The target is a type II toxin-antitoxin system RelE family toxin from Nisaea sp., possibly a single domain of it.

Target sequence: MKEVRFTEAAHKQLRSLSEASRITVKIQRYAETGEGNVVALRGSPGFRIRIGNYRAIFTETGTEILVHAVGRRRKIYD

Starting nanobody, numbered sequentially along its chain: EVQLVESGGGLVQAGGSLRLSCVASGIDVEDSYLAWYRQPPGNERDWVATIHGDETNYADSVKGRFTVSRDNAKNTLYLQMNSLEPEDTATYYCWDVYDDIWGQGTLVTVSS

Co-folded model of the target and the binder:
């Protein structure tokens, strides 16, 4: 239903990830069905979707989803 | 664990300035998606500013007056607040958006 696009920054982040295809598919599923682990960011335009250990930050219009950032949750111990 | 600790709040006259700090541990501010929010007395938390990579964004009500920045060596996020107005009175929080972790907040009171 809605077209999914990535900012240059988000695209660069995604290309560095081994799970890039899985992340992209999950975001596209949200765009098509509304299903996903998605919460609205309080008081600002935008949403966060959880995809396993990853998070993506996006904005949404009537016709598109624009992904601004993709990141992995950090751990203290390595 | 991830922890965020805000400081720098206080009482200031209208037209004055303050700089808030948010010291992070358990994450690197350089690689994080971080935001400042504020909660006016008796109201909901409102978005103020966001910083991620080289990108910064501001709520319309603070554009031109507030600047978000970070010091990666100190692992600290800053909010420089200039030309303060009484409606800027609030508890200010930093938020690690990826991890959904909030700081405890720091109170800013702007008197007329």
């Amino acid at each position: 239903m809605k077209e999914v696009r990535f900012t240059e920054a988000a695209h660069k982040q995604l290309r560095s990830l081994s799970e890039a295809s899985r992340i992209t598919v999950k975001i596209q599923r949200y765009a098509e069905t509304g299903e996903g682990n998605v919460v609205a960011l309080r008081g600002s335009p935008g949403f966060r979707i959880r995809i396993g250990n990853y998070r993506a930050i996006f904005t949404e219009t009537g016709t598109e989803i624009l992904v601004h950032a993709v990141g992995r949750r950090r751990k203290i111990y390595d | 664990e991830v922890q965020l600790v805000e400081s720098g709040g206080g009482l200031v006259q209208a037209g004055g300035s303050l700089r808030l700090s948010c010291v992070a541990s358990g994450i690197d501010v350089e690689d994080s998606y971080l935001a400042w929010y504020r909660q006016p007395p008796g109201n909901e938390r409102d978005w103020v500013a966001t910083i991620h990579g080289d990108e910064t964004n501001y709520a319309d009500s603070v554009k031109g007056r507030f600047t978000v920045s970070r010091d990666n060596a100190k692992n600290t996020l800053y909010l420089q607040m200039n030309s303060l107005e009484p409606e800027d009175t609030a508890t200010y929080y930093c938020w690690d958006v990826y991890d959904d972790i909030w700081g405890q907040g720091t109170l800013v009171t702007v008197s007329s």

All the structures and effects that follow come from computation, and none was measured in an experiment.

We begin with the starting nanobody as our reference and put arginine in place of Tyr33, a CDR1 residue that rests against the target's Ile57 and Ala69. The edit is predicted to be damaging. The variant cannot be placed reliably on the target, so we have no new contacts to read, but a charged side chain is probably a poor match for two nonpolar partners.

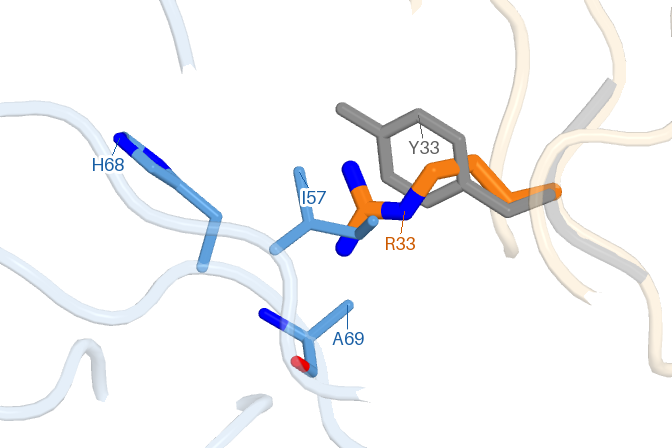
Arginine in place of Tyr33, with the variant laid onto the earlier design's pose: the old side chain is gray, the new one orange, and the target's Ile57, His68 and Ala69 blue. Here and below, any dashes link polar atoms that lie close in one sampled model; some don't hold up in repeat predictions, and the text doesn't count them.

Now take three edits together: leucine in place of Asp31 in CDR1, and in CDR3, leucine in place of Tyr98 and glutamine in place of Asp99. Asp31 forms a salt bridge with the target's Arg74, and Asp99 with its Arg73. Tyr98 lies against the target's Arg55, Ile57 and Gly71, with a backbone hydrogen bond to Arg55. This variant scores above the reference and takes over that role, with all three edits carried forward.

Both salt bridges are gone. Leu31 bonds through its backbone to the target's Gln13, while Leu98 keeps the bond to Arg55 and touches Arg55, Ala56 and Ile57. Gln99 leans on Arg74, hydrogen-bonds to the backbone of Arg72 and Arg74, and uses its own backbone to reach Arg55. Elsewhere, the nanobody's Gly26 gains a backbone bond to Arg74, and its Val97 meets Ile57. The new hydrogen bonds and packing may outweigh the lost charge pairs, though this comparison cannot credit any one edit.

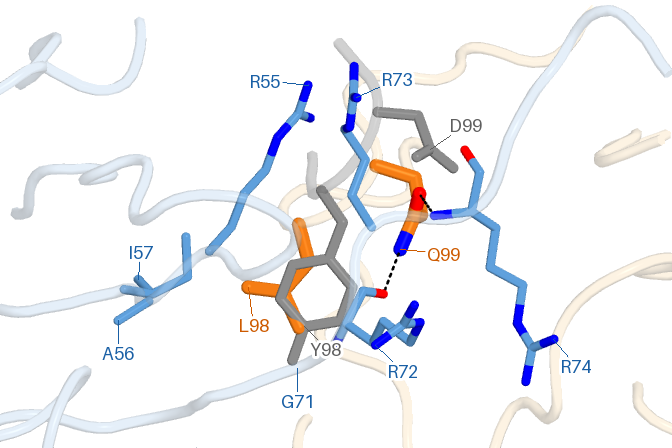
Leucine in place of Tyr98 and glutamine in place of Asp99, with the target's Arg55 to Ile57 and Gly71 to Arg74.

The next variant has tryptophan in place of His52, phenylalanine in place of Leu98 and asparagine in place of Asp100. His52, in CDR2, touches the target's His68; Leu98 covers its Arg55, Ala56 and Ile57; and Asp100, in CDR3, makes a salt bridge with its Arg48. The combination is predicted to be severely damaging. No dependable pose emerges, and we cannot separate the cost of added bulk from that of the missing charge.

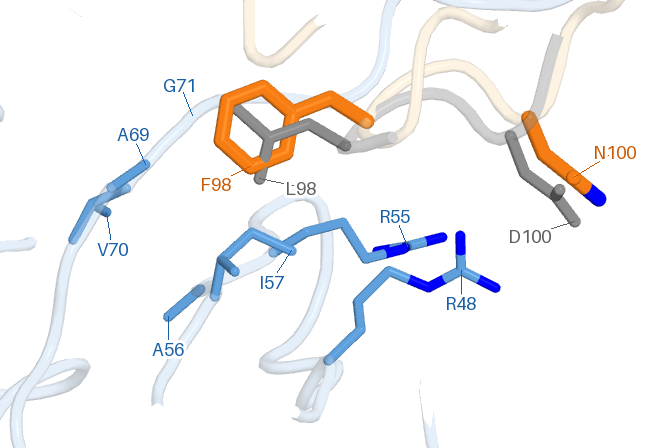
Phenylalanine in place of Leu98 and asparagine in place of Asp100, near the target's Arg48, Arg55, Ile57 and Gly71.

We return to arginine in place of Tyr33, now in the reference carrying three edits, where the tyrosine still contacts the target's Ile57 and Ala69. The variant scores far below the reference. Its placement is again uncertain, and seeing this in two backgrounds suggests that the difficulty lies with arginine at this nonpolar spot.

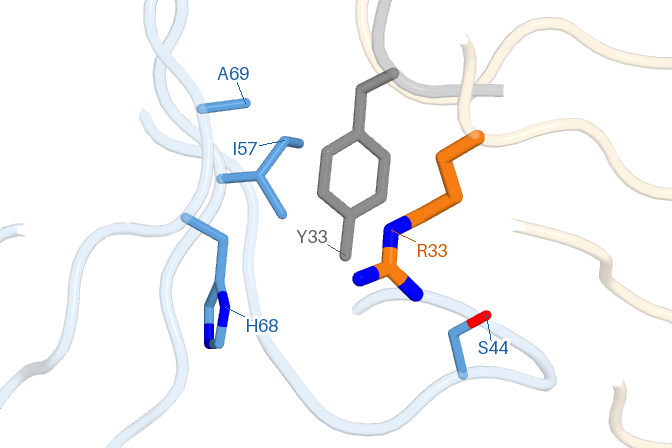
Arginine in place of Tyr33, with the target's Ser44, Ile57, His68 and Ala69.

What about tyrosine in place of Leu98? This restores the starting residue where leucine meets the target's Arg55, Ala56 and Ile57. The edit is predicted to weaken binding, and it leaves no trustworthy pose. Because it is a single edit, we learn that leucine is preferred to tyrosine in this background, perhaps because a branched aliphatic side chain fits the space more easily than a ring.

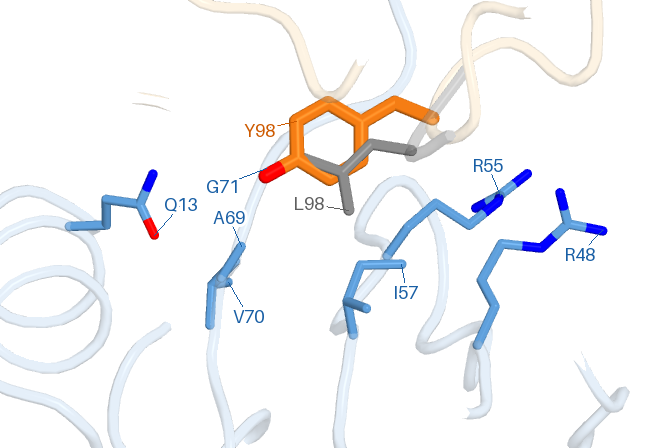
Tyrosine in place of Leu98, with target residues including Arg55, Ile57, Ala69, Val70 and Gly71.

Another variant combines tryptophan in place of His52, proline in place of Val97 and phenylalanine in place of Leu98. His52 contacts the target's His68, and Leu98 its Arg55, Ala56 and Ile57. Val97, in CDR3, sits against the target's Leu41 and Ile57 and makes a backbone hydrogen bond to Arg48. The result falls far below the reference in score, with no clear binding position. Another ring at position 98 is a plausible contributor, but we cannot apportion the loss among three edits.

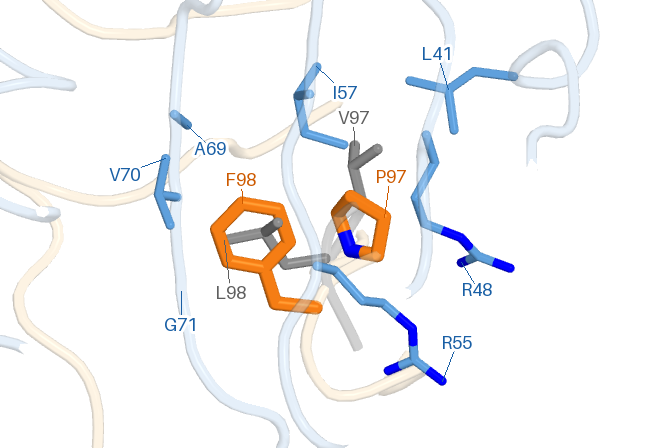
Proline in place of Val97 and phenylalanine in place of Leu98, with the target's Leu41, Arg48, Arg55 and Ile57.

Consider leucine in place of Gln99, whose amide hydrogen-bonds to the target's backbone at Arg72 and Arg74. This edit is predicted to be damaging. The modelled complex is too uncertain to inspect, but leucine's side chain cannot make those bonds, which is a likely explanation.

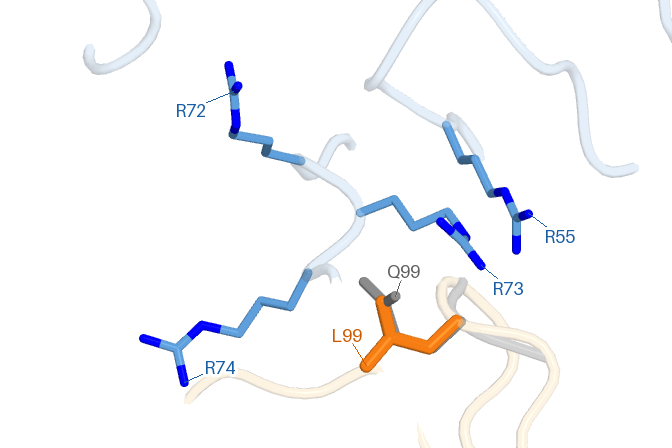
Leucine in place of Gln99, beside the target's Arg55, Arg72, Arg73 and Arg74.

Next comes tryptophan in place of His52 on its own, where the histidine touches only the target's His68. It scores below the reference. The tryptophan spreads across the target's Ala9, Gln13, His68 and Ala69 and hydrogen-bonds to the backbone of His68, while the nanobody's Leu98 loses touch with Ala56. So more contact need not mean a better fit; the large ring may disturb how the rest of the nanobody settles.

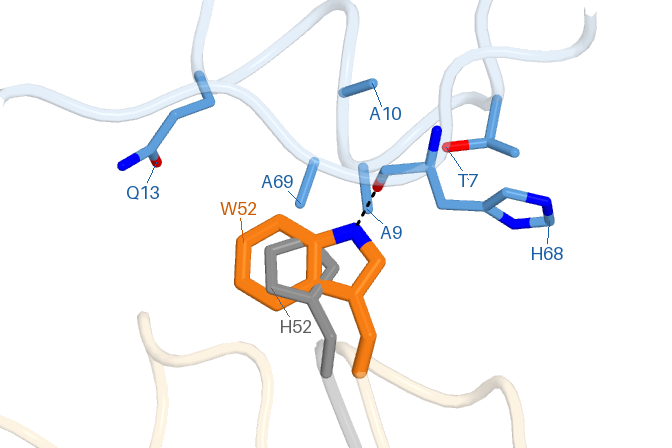
Tryptophan in place of His52, among the target's Ala9, Gln13, His68 and Ala69.

In CDR3, we put threonine in place of Val97, which contacts the target's Leu41 and Ile57 and bonds through its backbone to Arg48. The edit is predicted to be tolerated, scoring about level with the reference, so valine stays. Threonine keeps all of these contacts, presumably because it has nearly the same size and shape.

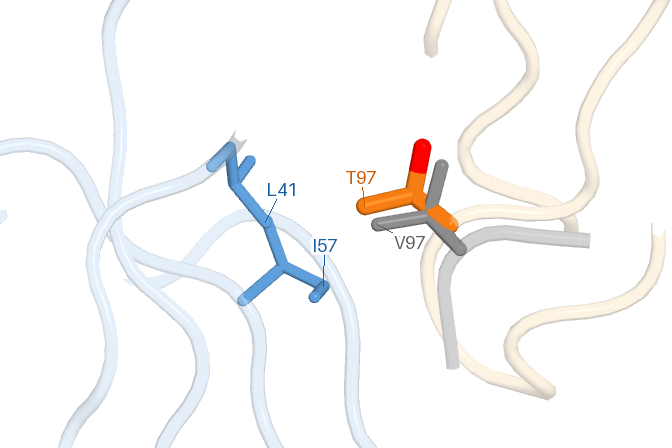
Threonine in place of Val97, next to the target's Leu41 and Ile57.

At the same site, against the same Leu41, Ile57 and Arg48 of the target, we try proline in place of Val97. This is predicted to strengthen binding, and the variant becomes the reference. Proline retains valine's contacts, while neighbouring Leu98 exchanges the target's Ala56 for Gly71. Since its own partners are unchanged, proline may help by restricting the loop to a suitable shape. Notice that this same edit was part of a triple variant that scored very poorly: a combination can hide a useful edit.

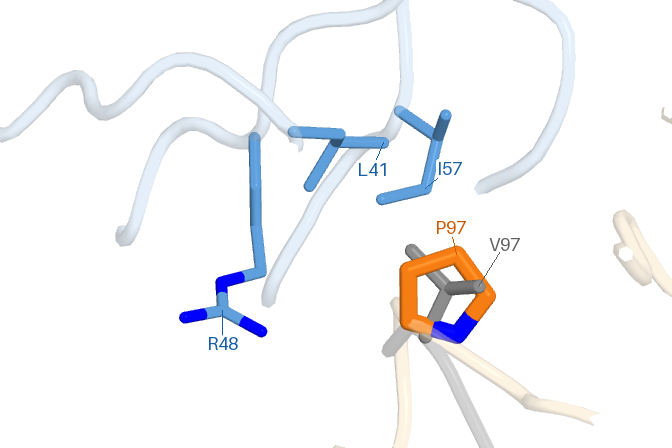
Proline in place of Val97, with the target's Leu41, Arg48 and Ile57.

Back in CDR1, we have lysine in place of Tyr33, which now lies against the target's Ile57 and His68. The edit is predicted to weaken binding sharply, and no reliable pose is found. As with arginine, a flexible, positively charged chain seems unable to stand in for the ring, and the target's many arginines may add repulsion.

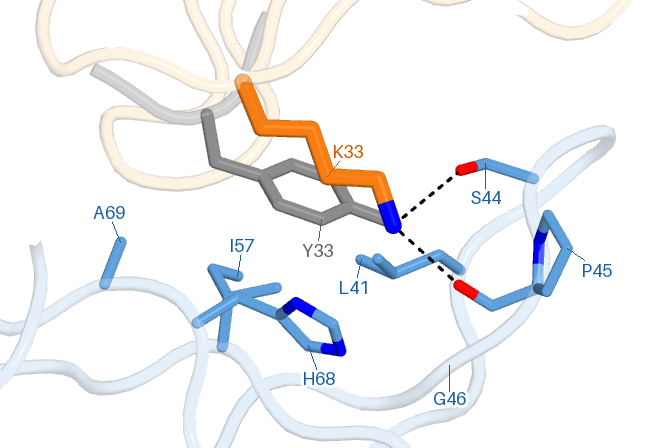
Lysine in place of Tyr33, with target residues including Ile57, His68 and Ala69.

Also in CDR1 is arginine in place of Gly26, a residue whose backbone hydrogen-bonds to the target's Arg74. This is predicted to be tolerated, with no clear gain or loss, and the reference keeps its glycine. The bond survives and the arginine adds no contact, so the main chain appears to do the work here.

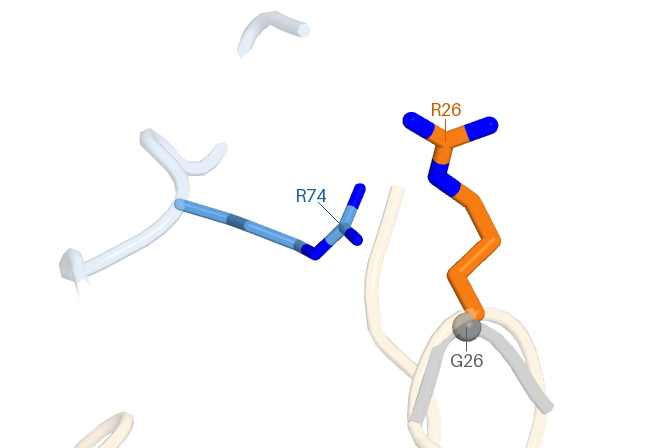
Arginine in place of Gly26, beside the target's Arg74.

Now we put serine in place of His52, which in the present reference touches the target's His68 and hydrogen-bonds to its backbone. The edit is predicted to be highly advantageous, and we carry it forward as the new reference. Serine both contacts and hydrogen-bonds to His68, and the nanobody's Leu31 now reaches the target's Ala9. A very small polar side chain probably lets the two surfaces nest more closely while still supplying a bond.

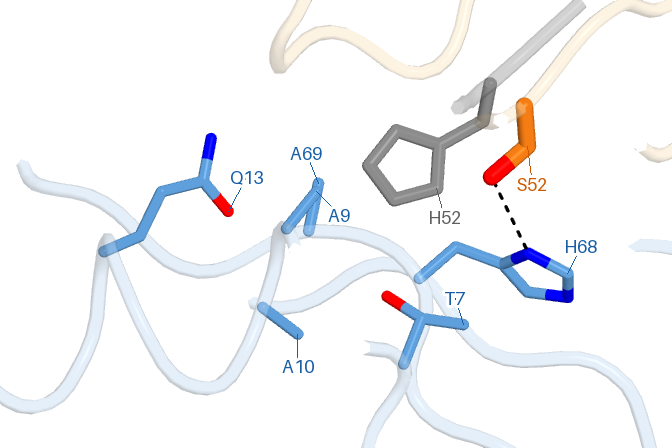
Serine in place of His52, among the target's Ala9, Gln13, His68 and Ala69.

Then we try asparagine in place of Ser52, the residue bonded to the target's His68. This variant scores far below the reference. Asparagine hydrogen-bonds to the target's Gln13 and the backbone of His68, but the rest of the interface shifts. The nanobody's Tyr33 gains Ala69 and its Leu98 gains Ala56, whereas Leu31 loses Ala9, Pro97 loses Leu41 and Leu98 loses Val70. With histidine, tryptophan and asparagine all faring less well than serine, small size seems to matter more here than extra hydrogen bonds.

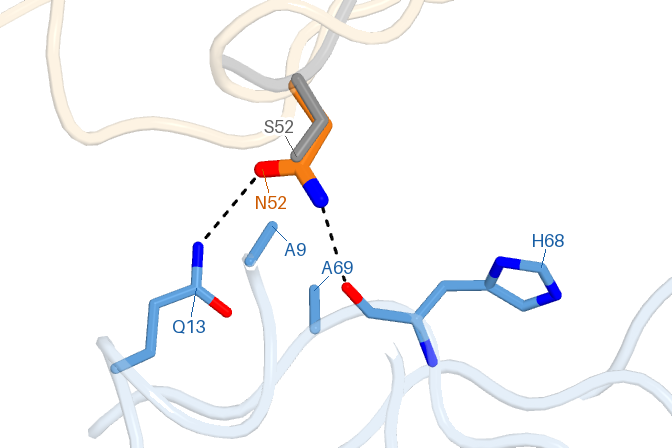
Asparagine in place of Ser52, with the old binder laid onto the new pose, near the target's Ala9, Gln13, His68 and Ala69.

Take leucine in place of Pro97, which rests on the target's Leu41 and Ile57 and makes the backbone bond to Arg48. The edit is predicted to be strongly damaging. Leucine holds on to Leu41 and Arg48 but loses Ile57. Farther away, the nanobody's Ser52 parts from His68 and its Leu31 from Ala9, although Tyr33 picks up Ala69. Leucine is longer than valine, threonine or proline and lacks proline's constraint, so it may push the nanobody out of register.

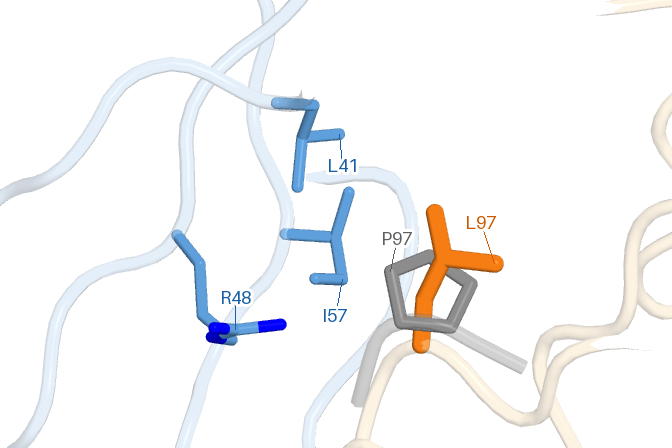
Leucine in place of Pro97, with the target's Leu41, Arg48 and Ile57.

We also combine serine in place of Gly26, phenylalanine in place of Pro97 and glycine in place of Leu98. Gly26 bonds to the target's Arg74, Pro97 contacts its Leu41, Ile57 and Arg48, and Leu98 by now covers its Arg55, Ile57, Ala69, Val70 and Gly71. The variant scores far below the reference and has no convincing pose. Crowding at position 97 and the loss of the side chain at 98 are both plausible causes, though none of these edits is tested alone.

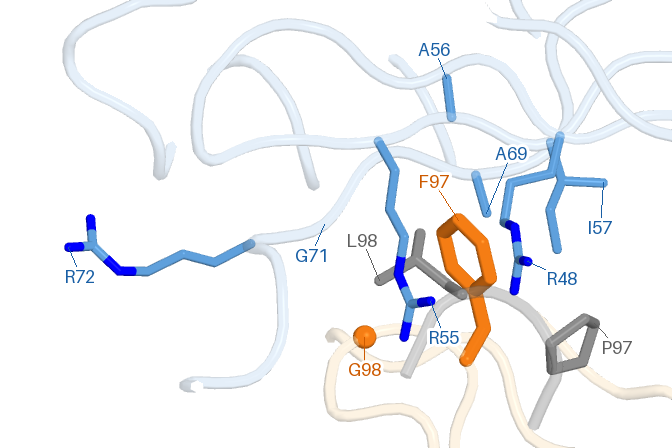
Phenylalanine in place of Pro97 and glycine in place of Leu98, near the target's Arg48, Arg55, Ile57, Ala69 and Gly71.

The best design overall is therefore the reference carrying Leu31, Ser52, Pro97, Leu98 and Gln99. It scores far above the starting nanobody, and its interface is predicted with confidence.

Its sequence is: EVQLVESGGGLVQAGGSLRLSCVASGIDVELSYLAWYRQPPGNERDWVATISGDETNYADSVKGRFTVSRDNAKNTLYLQMNSLEPEDTATYYCWDPLQDIWGQGTLVTVSS

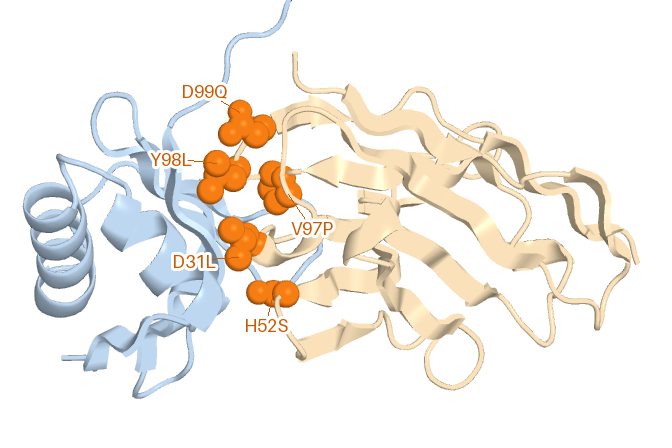
The whole final complex, with the target pale blue, the nanobody pale orange and the side chains that differ from the start as orange spheres.

So what does this target want from a binder? The predictions favor a compact CDR3 lying across its strands. That means proline at 97 against the target's Leu41 and Ile57, leucine at 98 over Arg55, Ile57 and Ala69 to Gly71, and backbone bonds from these two residues to Arg48 and Arg55. At 99 they favor a polar side chain, glutamine, that can bond to the target's backbone at Arg72 and Arg74.

Outside CDR3, they favor a tiny hydrogen-bonding serine at 52 facing the target's His68, and tyrosine kept at 33 against Ile57 and His68. The nanobody's Leu31 meets Ala9 and Gln13, though its benefit is never isolated, and position 26 contributes through its backbone. Its unedited Tyr37, Trp47, Trp95 and Trp102 cover the target's loop from Leu41 to Pro45.

The things to avoid, in these predictions, are a positive charge at 33, side chains larger than serine at 52, a longer one such as leucine at 97, an aromatic ring at 98 and a nonpolar leucine at 99. Although the target is rich in arginine, the favored design relies on close fit and hydrogen bonds, with no salt bridge in its modelled interface.